The target was a protein from Burkholderiales that contains DUF4440, a domain of unknown function. Its binding site lay along an alanine-rich helix, the loops at either end and nearby strands. The binder was a helical minibinder of 90 residues.

Target sequence: MKDPRALKATQALMTSADETEASFYDAMRHGDVDRVMACWAEDEEIACVSPGGPRTVGTVAVRAAFAATLVAGPVHITIEHVRRMETAVCAVHHVTEKVQAMTSEGLQTAFVIATNVYLRTPQGWRMVAHHASAGMPQDLPDISEPHSTLH

Starting binder: RRRRRRRRRRRRRRRRRLRRRARRTVRLMREAGYSDEQIKLFEKIAEAALNSKSKAEFKAEVRRLLRESGLNISRAIFYAIIYFEKYFDQ

The target's helix offered small, mostly nonpolar side chains at A64, A65, A67, A68, T69 and V71. Before it came a loop through P51, G52, G53 and P54, and after it a loop through A72, G73, P74 and V75. E97 and E105 supplied negative charges nearby. All changes below were made in the binder. Structures and outcomes alike were computed by comparing predicted interfaces, and nothing was measured.

## Design 1: Q38R and R63F

Q38, in the binder's second helix, grazed the target's G52, while R63, in the third, had no stable contact. On this prediction, the pair would weaken binding. The variant could not be placed reliably on the target, which left the cause unclear.

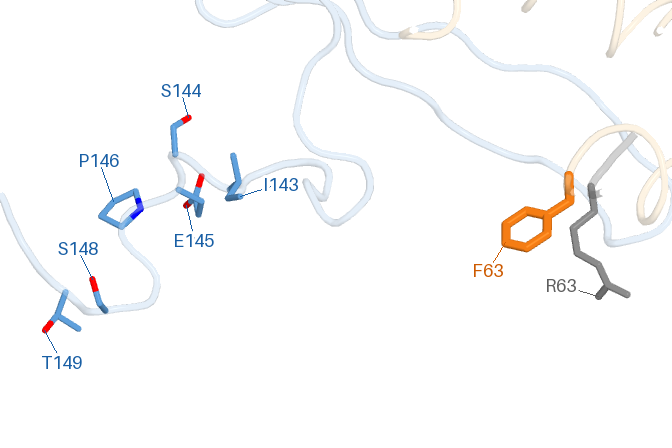
R63F beside target residues I143 to P146, with the old side chain gray, the new one orange and the target's residues blue. These views use one predicted model apiece and draw its polar contacts as dashes; only those that persist from model to model count as bonds in the text.

## Design 2: Y34L and Y83L

The binder's loop residue Y34 rested on the target's G53 and P54, and Y83, in the fourth helix, on A72. For this variant, predicted affinity declined, and no dependable binding arrangement emerged. Flat rings may cover these shallow loops better than branched leucines, though either change could have been responsible.

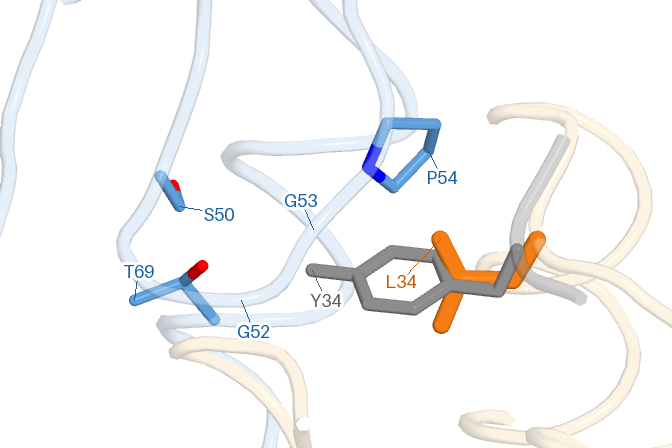
Y34L with target residues G52, G53 and P54.

## Design 3: R21E and R24L

In the binder's first helix, R21 hydrogen-bonded to the backbone of the target's V71, and R24 lay against the same valine. The variant and the best design so far, still the start, were predicted to bind about equally. L24 kept its contact, E21 only brushed V71, and the binder's T25 lost touch with it. The hydrogen bond seemed dispensable.

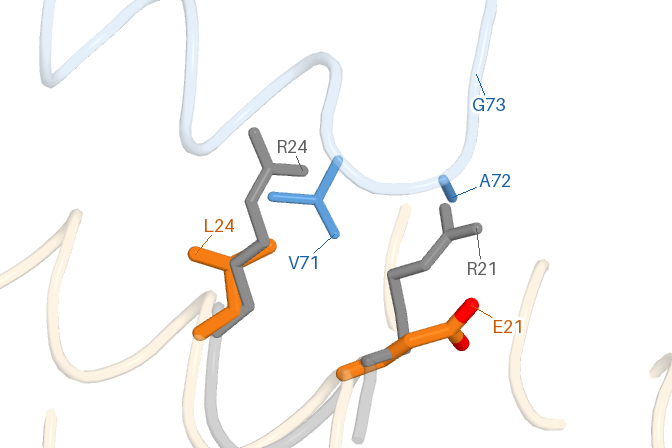
R21E and R24L with target residues V71, A72 and G73.

## Design 4: R24K and V62I

R24 touched the target's V71, whereas V62, in the third helix, had no lasting target partner. By prediction, these changes would make little difference to binding. K24 still met V71 and I62 stayed out of contact, while the binder's T25 and K55 left the target's V71 and S104, respectively. Arginine, leucine and lysine all seemed to offer enough hydrocarbon at position 24.

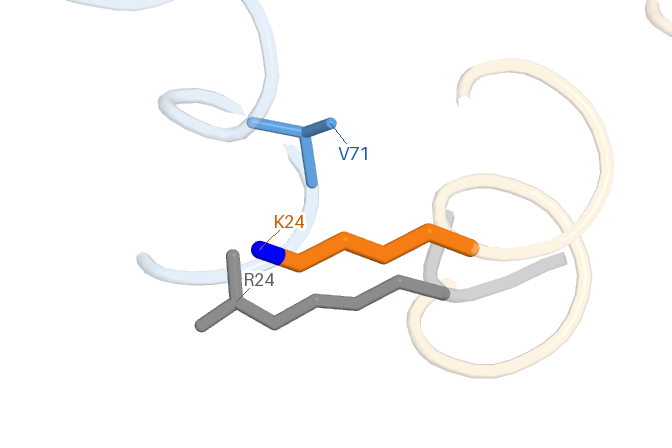
R24K with the target's V71.

## Design 5: L28K and S54H

L28, in the first helix, sat on the target's A67 and A68, and the loop residue S54 made no regular contact. Modelled affinity fell, and the variant's placement was uncertain. A charged lysine probably suited the alanine patch poorly, although S54H was not tested separately.

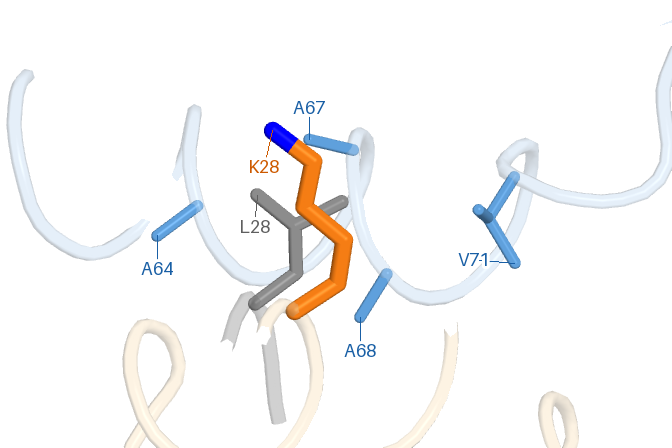
L28K with target residues A64, A67, A68 and V71.

## Design 6: G33L and R75H

The binder's loop residue G33 skimmed the target's P54. R75, in the fourth helix, leaned on P51 and T69, shared a backbone-to-backbone hydrogen bond with P51 and formed a salt bridge with E97. Against the starting design, the variant was expected to bind more weakly, and no trustworthy complex was obtained. Histidine, shorter and usually uncharged, would struggle to keep the salt bridge, and replacing glycine may also have strained the loop.

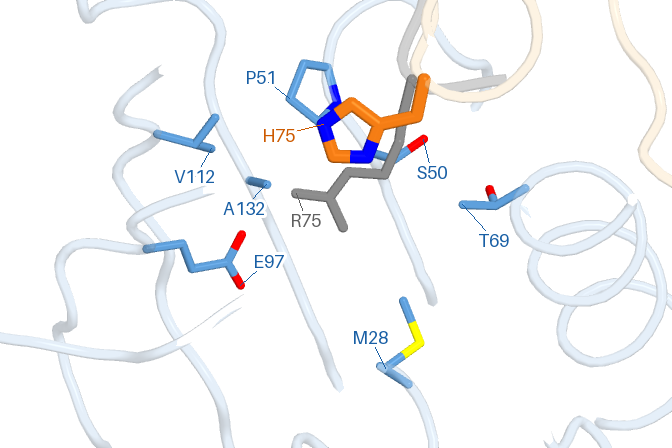
R75H with target residues P51, T69 and E97.

## Design 7: Y34D and R75V

These changes replaced the ring on the target's G53 and P54 and the arginine paired with its E97. The prediction was for weaker binding, with no clear position on the target. Aspartate lacks a broad packing face and valine cannot form a salt bridge, so either loss might have mattered.

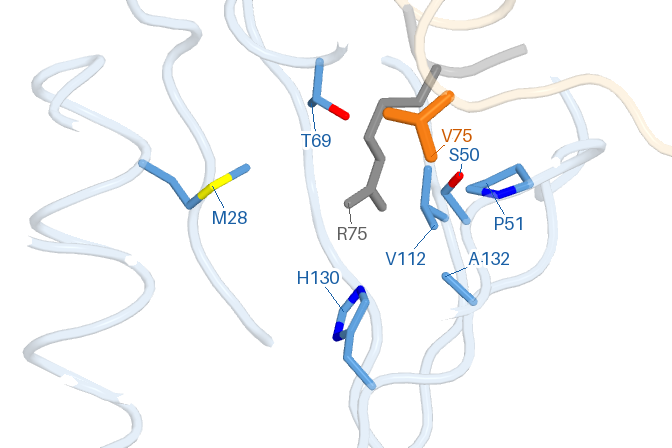
R75V with target residues S50, P51 and T69.

## Design 8: L28W and A76Y

L28 covered the target's A67 and A68, and A76, in the fourth helix, also touched A68. Computed affinity dropped, and the way the variant bound was unresolved. Large rings aimed at the same patch may have crowded the helices apart. The starting design remained the best design so far.

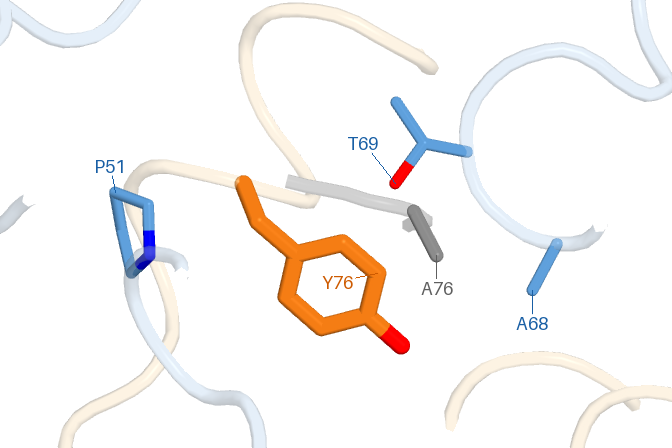
A76Y, with the variant laid onto the earlier design's pose, beside target residues P51, A68 and T69.

## Design 9: Y79N and I82V

In the fourth helix, Y79 lay against the target's V75 and V99, while I82 hardly reached A101. Compared with the start, this variant was predicted to bind far more tightly. It became the best design so far, and both changes were carried forward.

N79 kept contact with V75 and hydrogen-bonded to the backbones of the target's T69 and G73. V82 settled on A101, and the binder's Y83 gained contact with G73 and a hydrogen bond to the P74 backbone. At the target's V71, R21 lost its hydrogen bond and T25 its contact. Backbone carbonyls are often exposed where a helix ends, and asparagine's short amide is well suited to meeting them. The smaller side chains may also have allowed a closer fit, but their contributions were not separated.

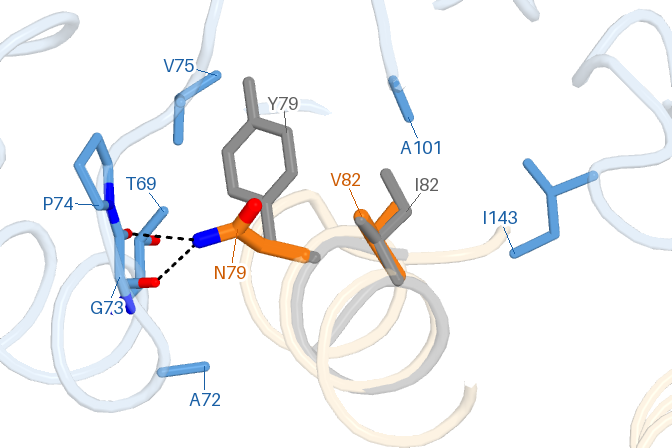
Y79N and I82V with target residues T69, G73, P74, V75 and A101.

## Design 10: L28D and K59R

L28 rested on the target's A67 and A68, and K59, in the third helix, formed a salt bridge with E105. On this prediction, the changes would loosen binding. D28 still touched both alanines and the binder's A76 gained contact with A68, but R59 held no steady partner. The lost salt bridge or the carboxylate on a nonpolar patch could each explain the decline.

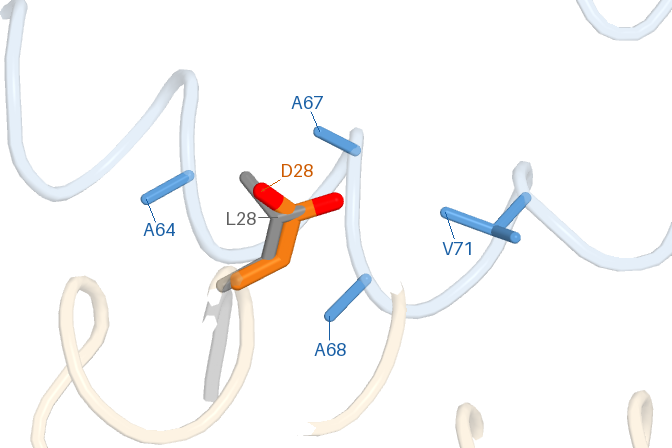
L28D with target residues A64, A67, A68 and V71.

## Design 11: L28I and A32V

Along the first helix, L28 met the target's A67 and A68, and A32 met A64 and A65. Predicted affinity fell sharply. I28 kept only A68, while V32 added P54. The binder's T25 replaced R21 against V71, and Q38 lost a hydrogen bond it had formed to the G52 backbone. Isoleucine and valine branch close to the main chain, and that bulk may have shifted a closely fitted helix.

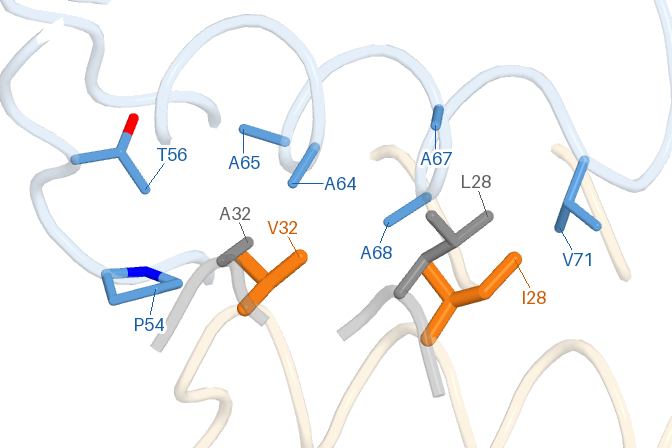
L28I and A32V with target residues P54, A64, A65, A67 and A68.

## Design 12: M29V and Y83S

M29, in the first helix, only grazed the target's A68. Y83 spread over A72, G73 and P74 and hydrogen-bonded to the P74 backbone. Beside the best design so far, the variant was expected to bind much more weakly. V29 still grazed A68, but S83 scarcely reached A72. The binder's T25 and L28 took over from R21 at V71. Losing tyrosine's ring and reach was the likelier cause, although it was not isolated.

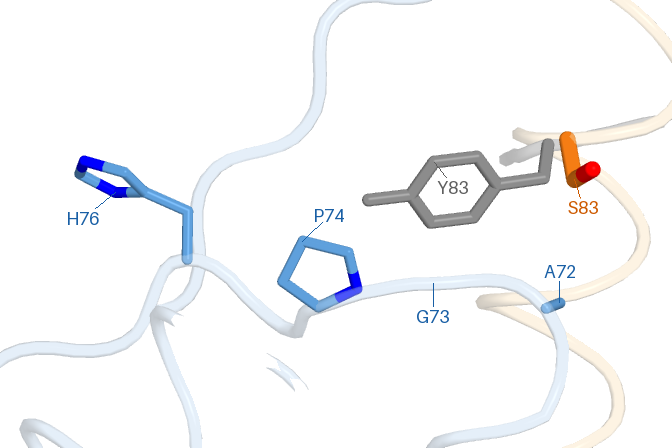
Y83S with target residues A72, G73 and P74.

## Design 13: R21W and I73L

R21 touched the target's V71, and the binder's loop residue I73 lightly met P51 and G52. By prediction, the pair would make binding much weaker. W21 lay on V71 and A72 and hydrogen-bonded to the V71 backbone, while L73 made the same faint contacts as before. However, the binder's Y83 lost its hold on G73 and P74, and F78 displaced V82 at A101. The bulky tryptophan may have gained its contacts at the fourth helix's expense.

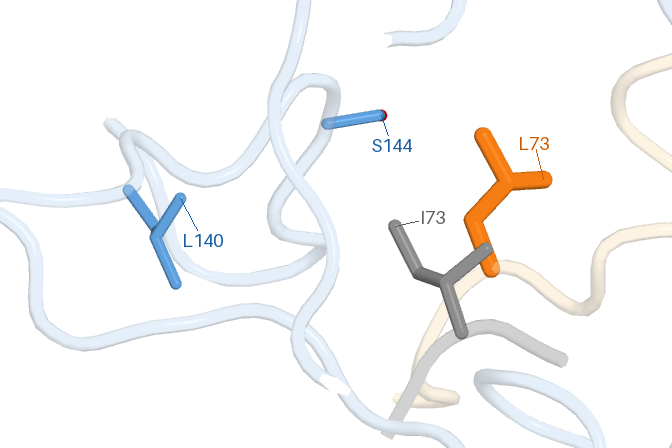
I73L with target residues L140 and S144.

## Design 14: L28E and N79V

L28 lay on the target's A67 and A68, while N79 touched V75 and hydrogen-bonded to the T69 and G73 backbones. Modelled affinity declined steeply. E28 kept both alanine contacts and V79 kept V75, but the hydrogen bonds vanished, since valine has no polar group to offer. This supported a role for the amide, though the charge at position 28 may have shared the blame.

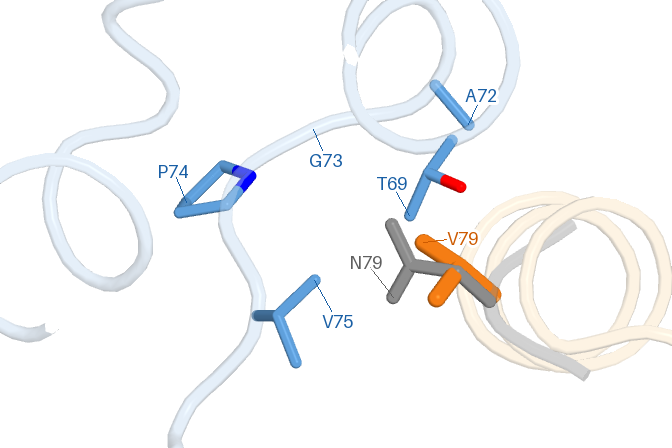
N79V with target residues T69, G73 and V75.

## Design 15: R21K and R63D

R21 rested against the target's V71, and R63 had no consistent target contact. Relative to design 9, the variant was predicted to bind more tightly, so it became the best design so far and both changes were kept. K21 stayed on V71, D63 remained out of contact, and the binder's A76 now met T69. These small differences did not clearly explain the gain.

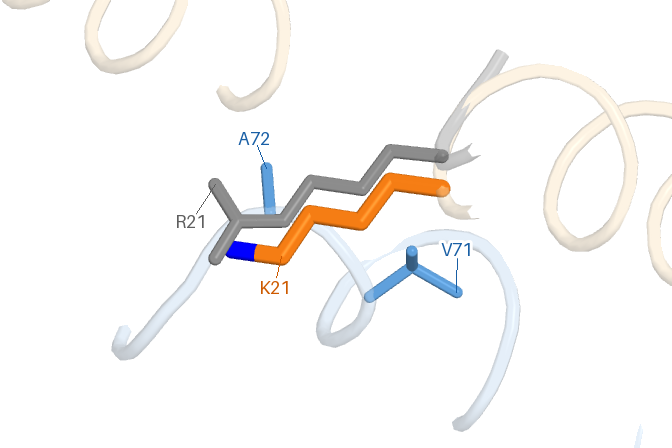
R21K with target residues V71 and A72.

## Design 16: E31S and S74D

E31, in the first helix, touched the target's A64, and the loop residue S74 touched G52. On this prediction, the changes would greatly weaken binding. S31 only brushed A61 and A64, while D74 met both G52 and G53. The binder's K21 gained a hydrogen bond to the V71 backbone and A76 gained contact with A68, but Y34 lost G53 and Y83 lost G73 and P74. An aspartate pressed against the glycine loop may have displaced the binder, or serine may have been too short to support it.

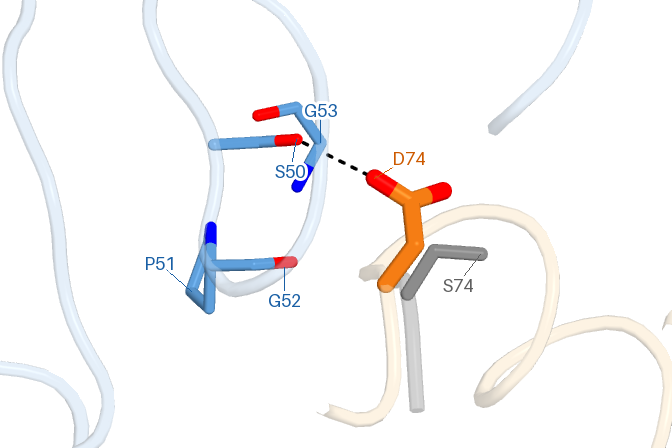
S74D with target residues P51, G52 and G53.

## Design 17: E31L and D63S

E31 lay on the target's A64, and D63 had no stable partner. Predicted affinity held roughly steady, and the changes were not kept. L31 maintained the A64 contact and S63 stayed clear of the target, while the binder's F78 gained V99 and A76 lost T69. Neither negative charge appeared essential.

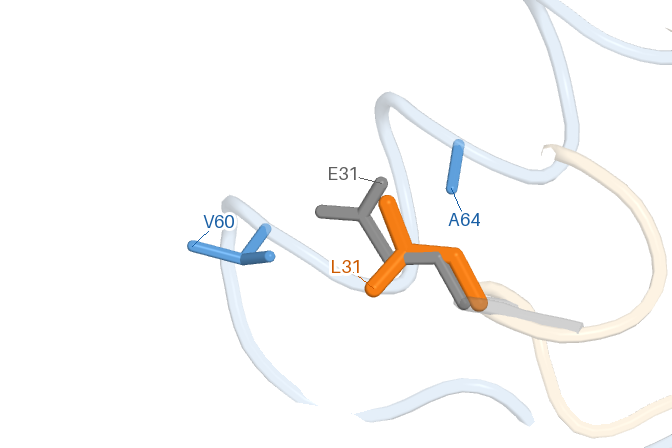
E31L with target residues V60 and A64.

## What the predictions favored

The best design overall was design 15, carrying R21K, R63D, Y79N and I82V. Its interface was modelled with confidence, and it was predicted to bind far better than the start.

Final binder: RRRRRRRRRRRRRRRRRLRRKARRTVRLMREAGYSDEQIKLFEKIAEAALNSKSKAEFKAEVDRLLRESGLNISRAIFNAIVYFEKYFDQ

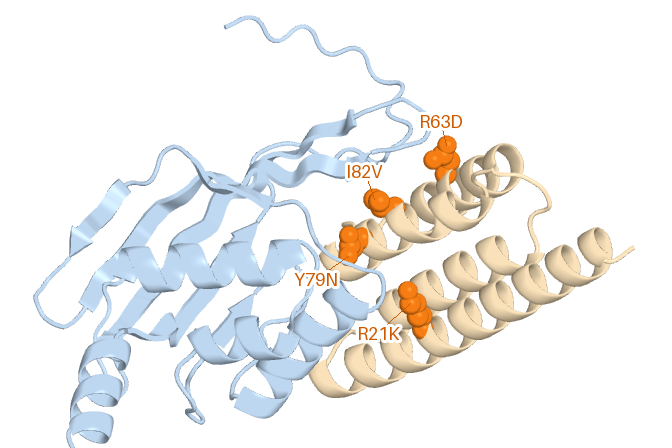
The final complex, with the target pale blue, the binder pale orange and the side chains that differ from the start as orange spheres.

Because changes came in pairs, these preferences remained inferences. The predictions favored a binder whose fourth helix carried a long, positive R75 for the target's E97, a short amide at 79 for the T69 and G73 backbones, a compact valine at 82 on A101, and a tyrosine at 83 across A72 to P74. Against the target's alanine-rich helix, they favored leucine at 28 and small alanines at 32 and 76. The binder's Y34 and a small S74 suited the glycine-rich loop, and K59 supplied a partner for E105.

Binder positions 24 and 31 accepted either charged or nonpolar side chains with enough hydrocarbon to touch the target, and position 21 did best with lysine. The predictions argued against charge at 28, added bulk along the alanine patch, and loss of the tyrosines at 34 and 83 or the arginine at 75. They also argued against new contacts that cost Y83 its hold on the target's G73 and P74.